# Side-chain swaps in a minibinder against a MaoC-like protein

The starting design was a helical minibinder of 64 residues, modelled against a MaoC-like domain-containing protein from Mycobacteriales.

Target sequence: MRSDSAASTATLAADDLEIGQRYDLGLFAVTESDIIDFSNHWDPQPFHCDPEVAREGYFGGIIASGVHTFAIFQRLAASAIYSSWAVIAGRRISDIELPRPVRGGMELHGSVTVVDIRHDKPGRSLVCIAGQLTAGEETVFSLRCEMYVRNTAS

Starting design: MKTINERTEELAKEDLTFEEIKEFAKQFIKDNGLEEDYADSESFFKFWLWVVLMILGNKIGLAQ

The predicted pose of the binder on its target:
């Protein structure tokens, strides 16, 4: 492996971001077994874990926990943007919506828009994003998130 | 100095309790000089939740 490709990953400071900029976070394929495994550990309600109970219940089948759906978004965001931005720390999560259930077999597409950038202190800004996951044309998850991001030094 | 993204990738390989994640969050704040910014319990709780979700998201990736 050449050292120039491994020398550094370009990291974007808050000064390098623009309000209105959109990011495609890629895709995540969800399986029913993933939903059951995650839910048994983190949200063990019968309609997330037991296919027979879920099939006969209100939802008509296994659906993902809201926690699971959020974690999928966070993984896509971390991989696509937080790893390339000079993120210091998350500050706020708000406006979480789960408009329709996530089921095994869905392919979730993530996207983020930078909606605000505010200078907070020397050396950092507060960056606000609007994020979502879609399955086809349907939104299954959305939020607002704020985080501190470094400004360019000196 | 490791970024929050790098640290949460490492932690996802461990079987941590929520309390252990809380201790990481406290230490990260201290190591980065952010104590005043997260002094109130609400701000700390939101950061901790953000970290928990980073870790859970990374665990999903490791299961692949």
């Amino acid at each position: 492996m050449r050292s120039d490709s491994a020398a550094s990953t370009a990291t974007l400071a808050a000064d390098d971001l623009e309000i209105g900029q959109r990011y495609d976070l890629g895709l995540f394929a969800v399986t029913e077994s993933d939903i059951i495994d995650f839910s048994n550990h983190w949200d063990p309600q019968p309609f997330h874990c037991d296919p027979e109970v879920a099939r006969e219940g209100y939802f008509g089948g296994i659906i993902a926990s809201g926690v699971h759906t959020f974690a999928i978004f966070q993984r896509l965001a971390a991989s696509a943007i937080y790893s390339s931005w000079a993120v210091i720390a998350g500050r706020r999560i708000s406006d979480i919506e789960l408009p329709r259930p996530v089921r095994g077999g869905m392919e979730l597409h993530g996207s983020v828009t930078v909606v605000d950038i505010r200078h907070d202190k020397p050396g950092r800004s507060l960056v606000c994003i609007a994020g979502q996951l879609t399955a086809g044309e349907e939104t299954v998850f959305s939020l607002r998130c704020e985080m501190y991001v470094r400004n360019t030094a000196s | 100095m490791k970024t929050i993204n790098e640290r949460t990738e490492e932690l996802a390989k461990e079987d941590l309790t929520f309390e252990e994640i809380k201790e990481f969050a406290k230490q990260f704040i201290k190591d980065n000089g952010l104590e005043e910014d997260y002094a109130d319990s609400e701000s700390f709780f939101k950061f901790w939740l953000w970290v928990v979700l980073m870790i859970l998201g990374n665990k999903i990736g490791l299961a692949q």

All structures and binding outcomes here were computed rather than measured.

The binder's fourth helix lay across the target's helices and the adjoining strand. Along it, Phe47, Leu49, Trp50, Leu53, Met54, Leu56 and Ile60 covered a largely nonpolar surface running from target Ala89 and Ile93, past Phe70, to Phe38 and Trp42. From the third helix, binder Leu34 and Tyr38 met the same strand, while binder Asp37 formed salt bridges with target Lys121 and Arg124. Each variant was made from the best design at that point, the template, and compared with it.

## L53H

According to the structural model, L53H decreased binding to the target. Binder Leu53, in the fourth helix, had rested against target Phe70 and Gln74. The variant could not be placed reliably, so its contacts are unknown, but a rigid imidazole ring may have fitted this space poorly.

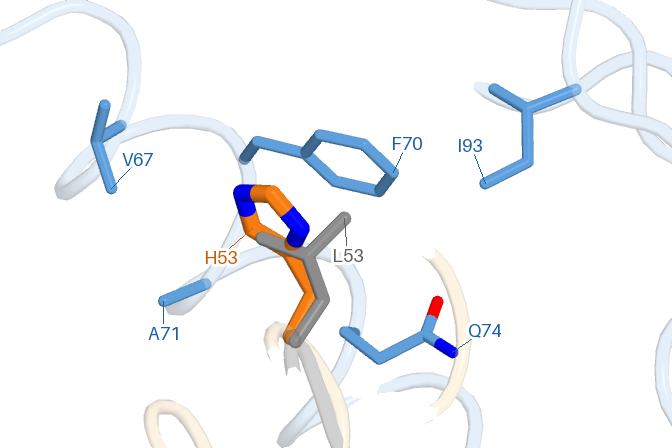
L53H, with the old side chain in gray, the new one in orange, and target residues including Phe70 and Gln74 in blue. Each close-up shows one of several predicted models, with close polar atoms joined by dashes; the text follows the consensus of the predictions, so the two can differ.

## Y38H

In the Y38H variant, predicted recognition of the target was far poorer than in the template. Binder Tyr38 had hydrogen-bonded to the backbone of target Gly90 while lying against Arg91 and Tyr148. No trustworthy complex emerged with histidine, which is probably too short to supply both that bond and the packing.

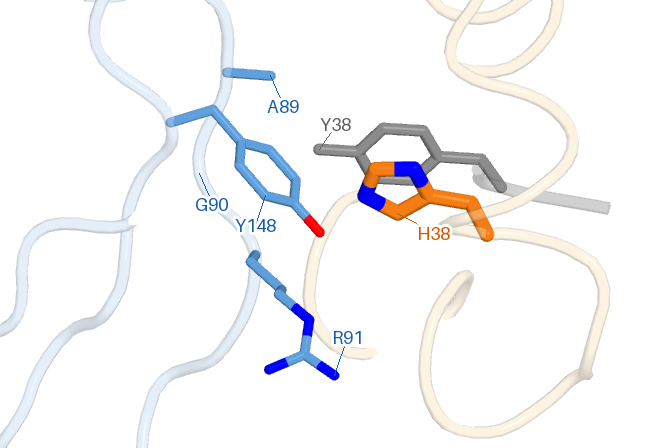
Y38H beside target Ala89, Gly90, Arg91 and Tyr148.

## L53M

With L53M, binding was expected to increase greatly relative to the template. Binder Met53 kept leucine's contacts with target Phe70 and Gln74 and added Ala71. Methionine is longer and unbranched, which plausibly let it settle further along the target helix. This variant became the template.

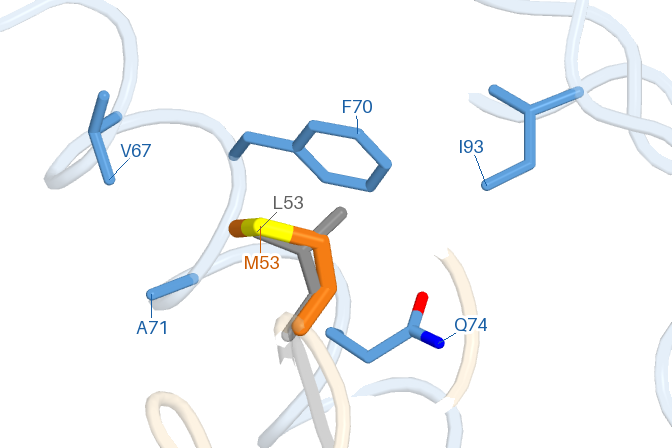
L53M among target Val67, Phe70, Ala71, Gln74 and Ile93.

## K59R

The K59R swap sharply reduced predicted affinity for the target. Binder Lys59, in the fourth helix, leaned on target Trp42, and arginine did likewise. With both the charge and the partner preserved, the contacts did not explain the loss.

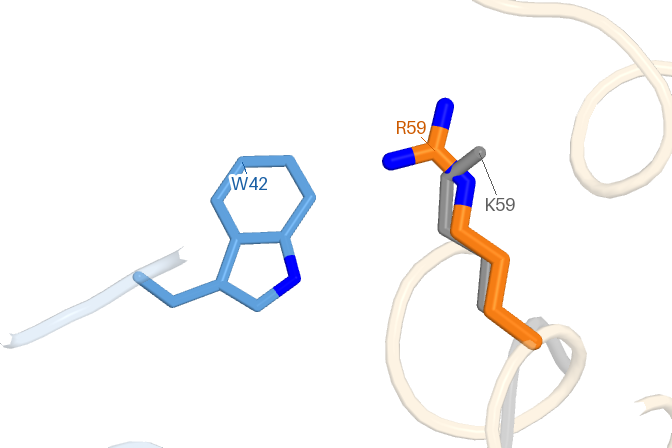
K59R next to target Trp42.

## M53E

There was reason to expect that M53E made binding neither appreciably stronger nor weaker. Binder Glu53 still lay against target Phe70 and Gln74, and exchanged packing on Ala71 for a hydrogen bond to its backbone. Elsewhere, binder Leu49 reached target Phe70, and binder Trp50 gained contact with target Met147 and a backbone hydrogen bond with Gln74.

Since glutamate roughly matched methionine, reach and flexibility seemed to matter more here than hydrophobicity. The template kept Met53.

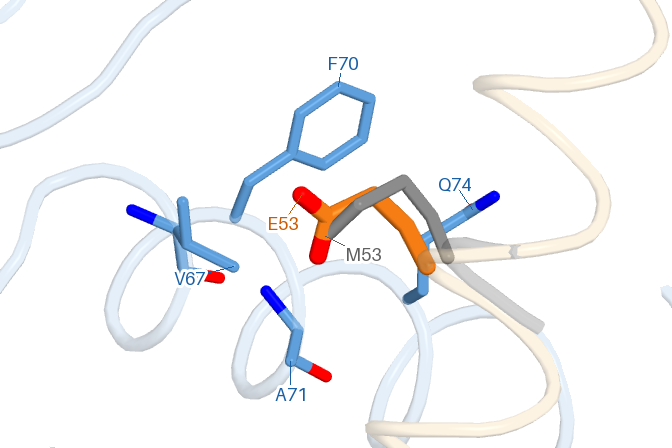
M53E with target Val67, Phe70, Ala71 and Gln74.

## W50F

The model indicated that W50F greatly decreased binding. Binder Trp50, in the fourth helix, had spanned target Tyr82, Val87, Gly90 and Ile93, bridging helix and strand. The variant had no dependable placement, and the smaller phenyl ring presumably could not cover what the indole had.

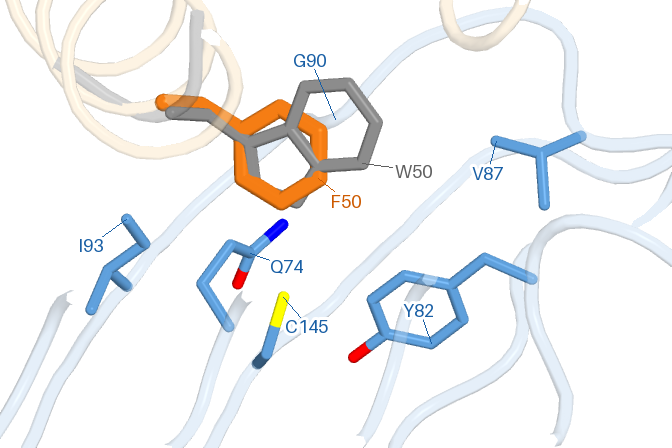
W50F amid target residues including Tyr82, Val87, Gly90 and Ile93.

## L56H

In the L56H variant, modelled recognition fell far below the template's. Binder Leu56 had pressed against target Trp42 from the fourth helix. The variant's position was uncertain, but a polar ring was likely a poor replacement for an aliphatic side chain on this aromatic patch.

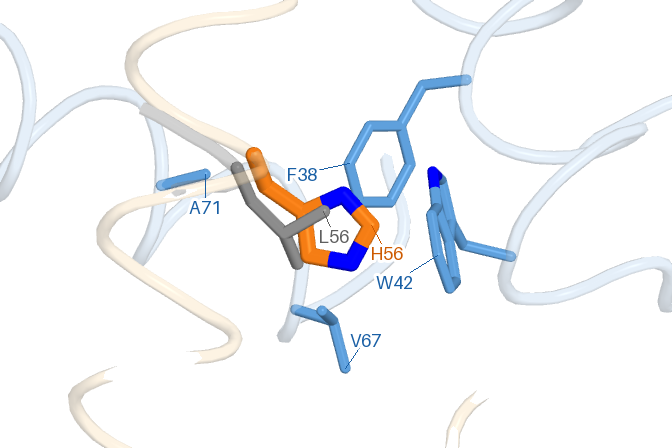
L56H near target Phe38, Trp42, Val67 and Ala71.

## G57R

Once G57R was introduced, binding was expected to drop steeply. Binder Gly57 had only grazed target Ala71 and Arg75, where the fourth helix passed over a target helix. The prediction gave no convincing arrangement for the variant. Arginine may have been too bulky for the gap, and its charge may also have opposed Arg75.

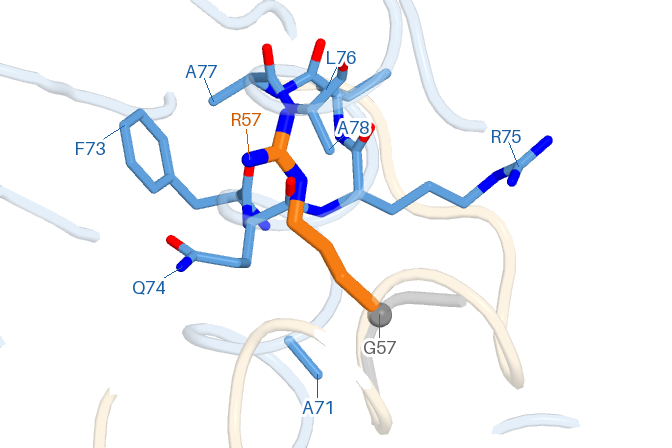
G57R laid onto the earlier design's pose, with target residues including Ala71, Gln74, Arg75 and Ala78.

## I4M

The I4M swap reduced computed affinity. Binder Ile4, in the first helix, had brushed target Val87 and Ile88, whereas methionine brushed only Ile88. Binder Asp37 also came near the similarly charged target Asp120. Either change could have contributed, though such marginal contacts make a weak explanation.

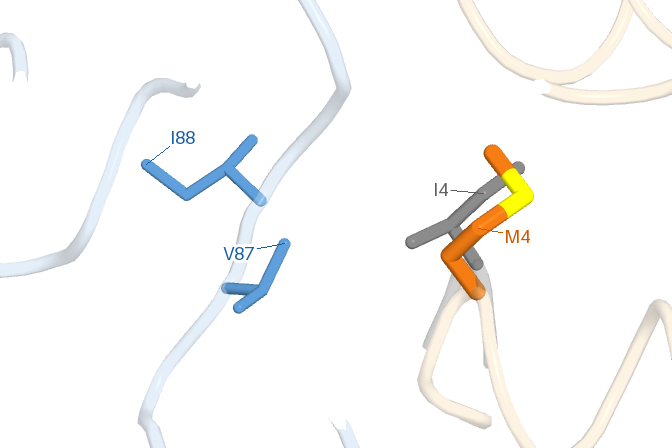
I4M alongside target Val87 and Ile88.

## L34Q

There was reason to expect much weaker binding from L34Q. Binder Leu34, in the third helix, had made a hydrophobic contact with target Ile88. The glutamine variant could not be positioned with confidence, perhaps because an amide is costly to bury against a side chain that offers no hydrogen bonds.

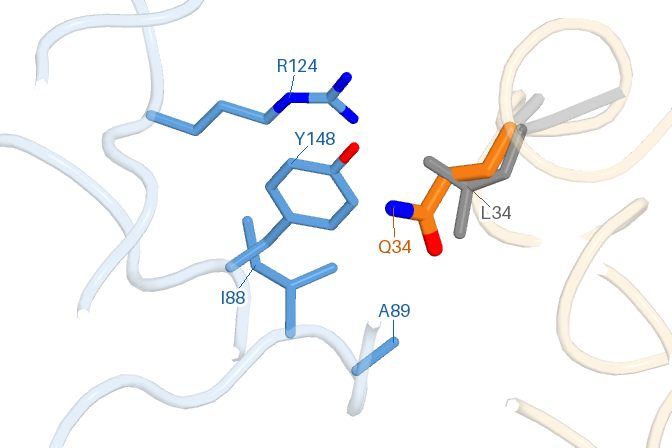
L34Q with target Ile88, Ala89, Arg124 and Tyr148.

## I60A

According to the model, I60A decreased binding. Binder Ile60, late in the fourth helix, had nestled among target Phe28, Phe38, Ala71, Ile72 and Arg75, of which alanine kept only Phe38. Binder Met54 also lost target Ala78.

Binder Met53 and Leu56 picked up target Val67 and Phe38, respectively, and binder Trp50 gained a backbone hydrogen bond with target Gln74. These gains apparently did not make up for the vacated pocket.

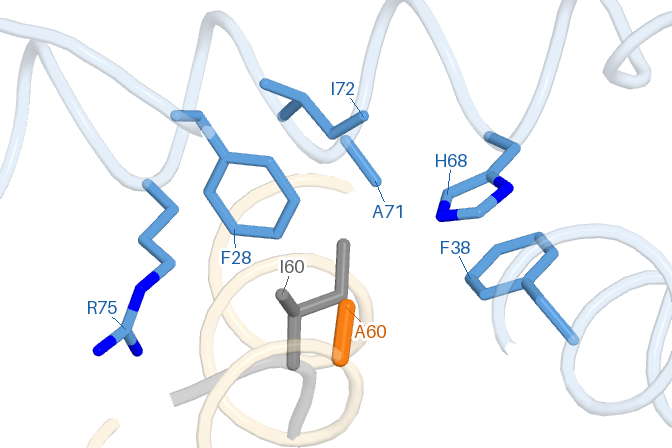
I60A surrounded by target residues including Phe28, Phe38, Ala71, Ile72 and Arg75.

## A63K

In the A63K variant, predicted recognition improved over the template. Binder Ala63, at the end of the fourth helix, had no consistent partner, whereas lysine reached target Asp37 to form a salt bridge. That pairing seemed to outweigh the contacts lost between binder Met54 and target Gln74, and between binder Gln64 and target Phe28. Lys63 joined Met53 in the template.

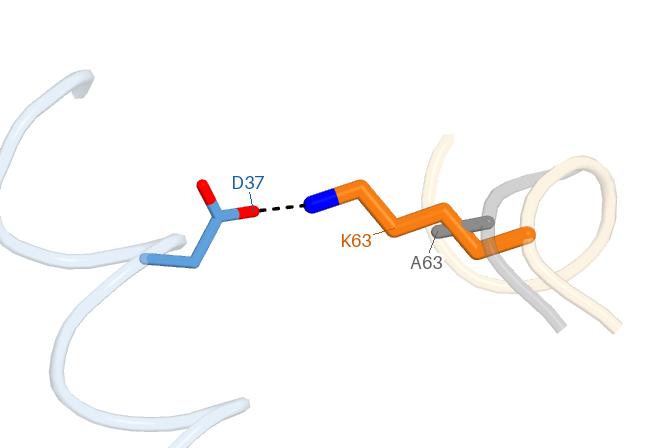
A63K and target Asp37.

## W50F on the Lys63 template

With W50F in this background, binding was expected to fall far below the template's. Binder Phe50 retained target Gly90 and Ile93 and added Cys145, but gave up tryptophan's contacts with Tyr82 and Val87. Binder Met54 also lost target Ala78. This supported the idea that the full indole was needed to bridge strand and helix.

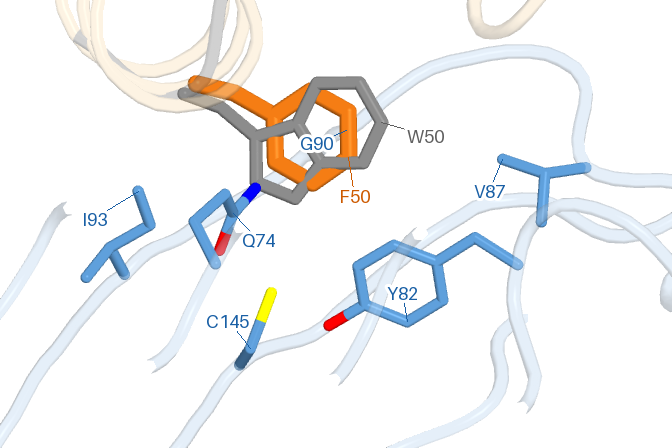
W50F with target Gln74, Tyr82, Val87, Gly90, Ile93 and Cys145.

## K46D

The K46D swap enhanced predicted affinity. Binder Lys46, early in the fourth helix, had lain against target Arg92. Aspartate kept that contact and added a hydrogen bond to the backbone of target Ile93, while binder Trp50 gained a backbone hydrogen bond with target Gln74. A short carboxylate probably suited the strand's backbone and the neighboring arginine better than another positive charge did. Asp46 was carried forward.

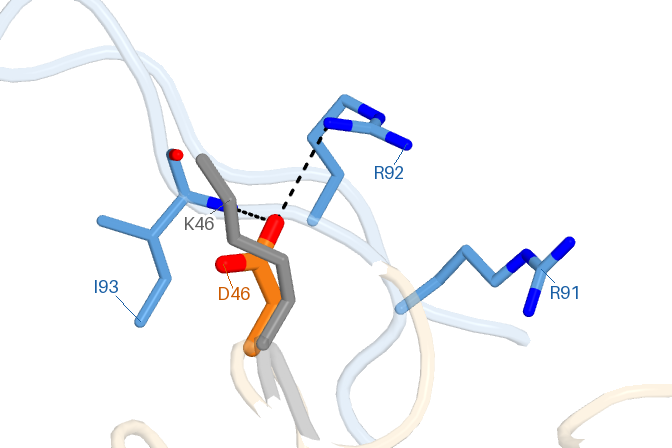
K46D beside target Arg91, Arg92 and Ile93.

## L16I

There was little reason to expect either stronger or weaker binding from L16I. Binder Leu16 sat in a loop and only skimmed target Trp42, as did isoleucine. Moving a branch point at the fringe of the interface seemingly mattered little, and Leu16 stayed.

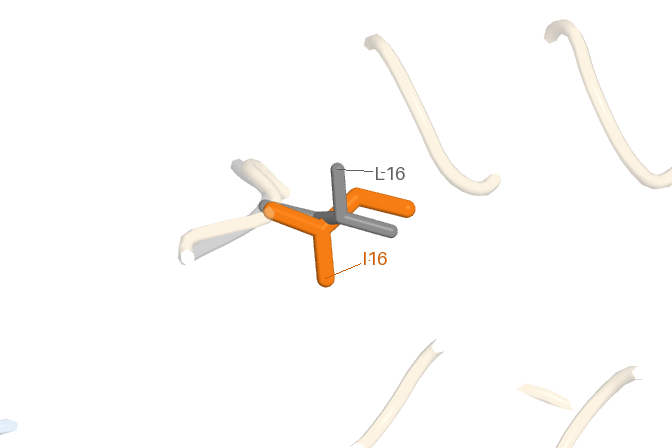
L16I, with no target residue near enough to be drawn.

## K63R

In the structural model, K63R left binding about the same. In this template, binder Lys63 made only glancing contact with target Asp37, while arginine formed a salt bridge with target Asp34. Either cation appeared to suit this acidic patch without depending on one fixed partner. Lys63 was retained.

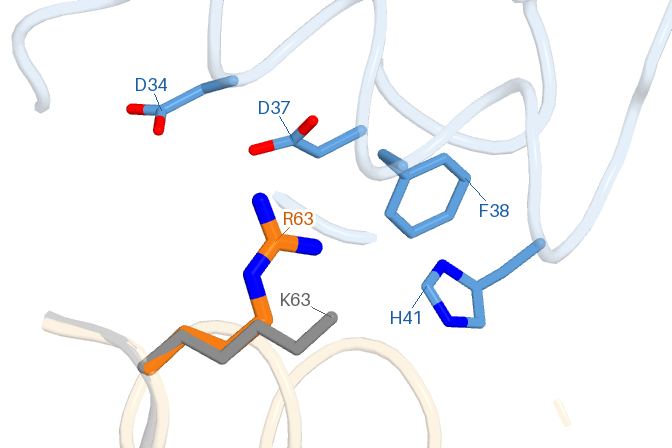
K63R near target Asp34, Asp37, Phe38 and His41.

## The design with K46D, L53M and A63K

The best design overall: MKTINERTEELAKEDLTFEEIKEFAKQFIKDNGLEEDYADSESFFDFWLWVVMMILGNKIGLKQ

It was predicted to bind far better than the start, and its interface was modelled with confidence. Binder Asp46 bonded to the target strand, and Met53 lay against target Val67, Phe70, Ala71 and Gln74. At the binder's tail, Gln64 met target Phe28 and Asp34, although the Lys63 salt bridge was no longer a steady feature.

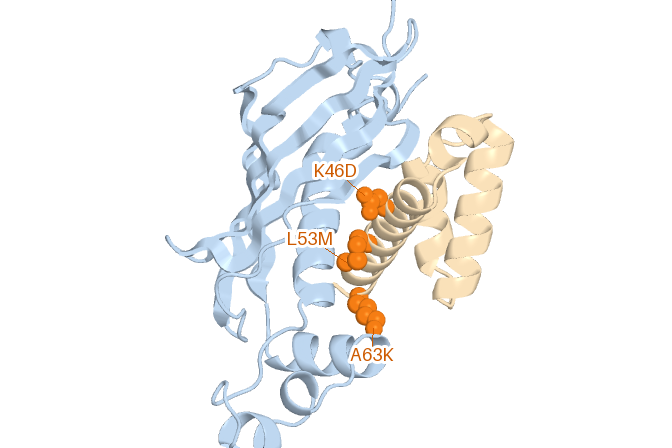
The whole final complex, with the target in pale blue, the binder in pale orange, and the K46D, L53M and A63K side chains as orange spheres.

## What this target wants from a binder

The predictions favored a helix carrying tryptophan at binder position 50, a long, flexible side chain at 53, leucine at 56 and a pocket-filling isoleucine at 60. Methionine and glutamate served about equally at 53. Along the target strand, they favored a hydrophobic Leu34, with Tyr38 and Asp46 to hydrogen-bond to the target's backbone. Near the target's acidic patch, either lysine or arginine suited binder position 63.

They argued against shrinking binder Trp50 or Ile60, placing histidine at 38, 53 or 56, putting glutamine at 34, or replacing Gly57 with arginine. They also favored keeping Ile4 and Lys59, where even conservative swaps lowered predicted binding for reasons the contacts left unclear.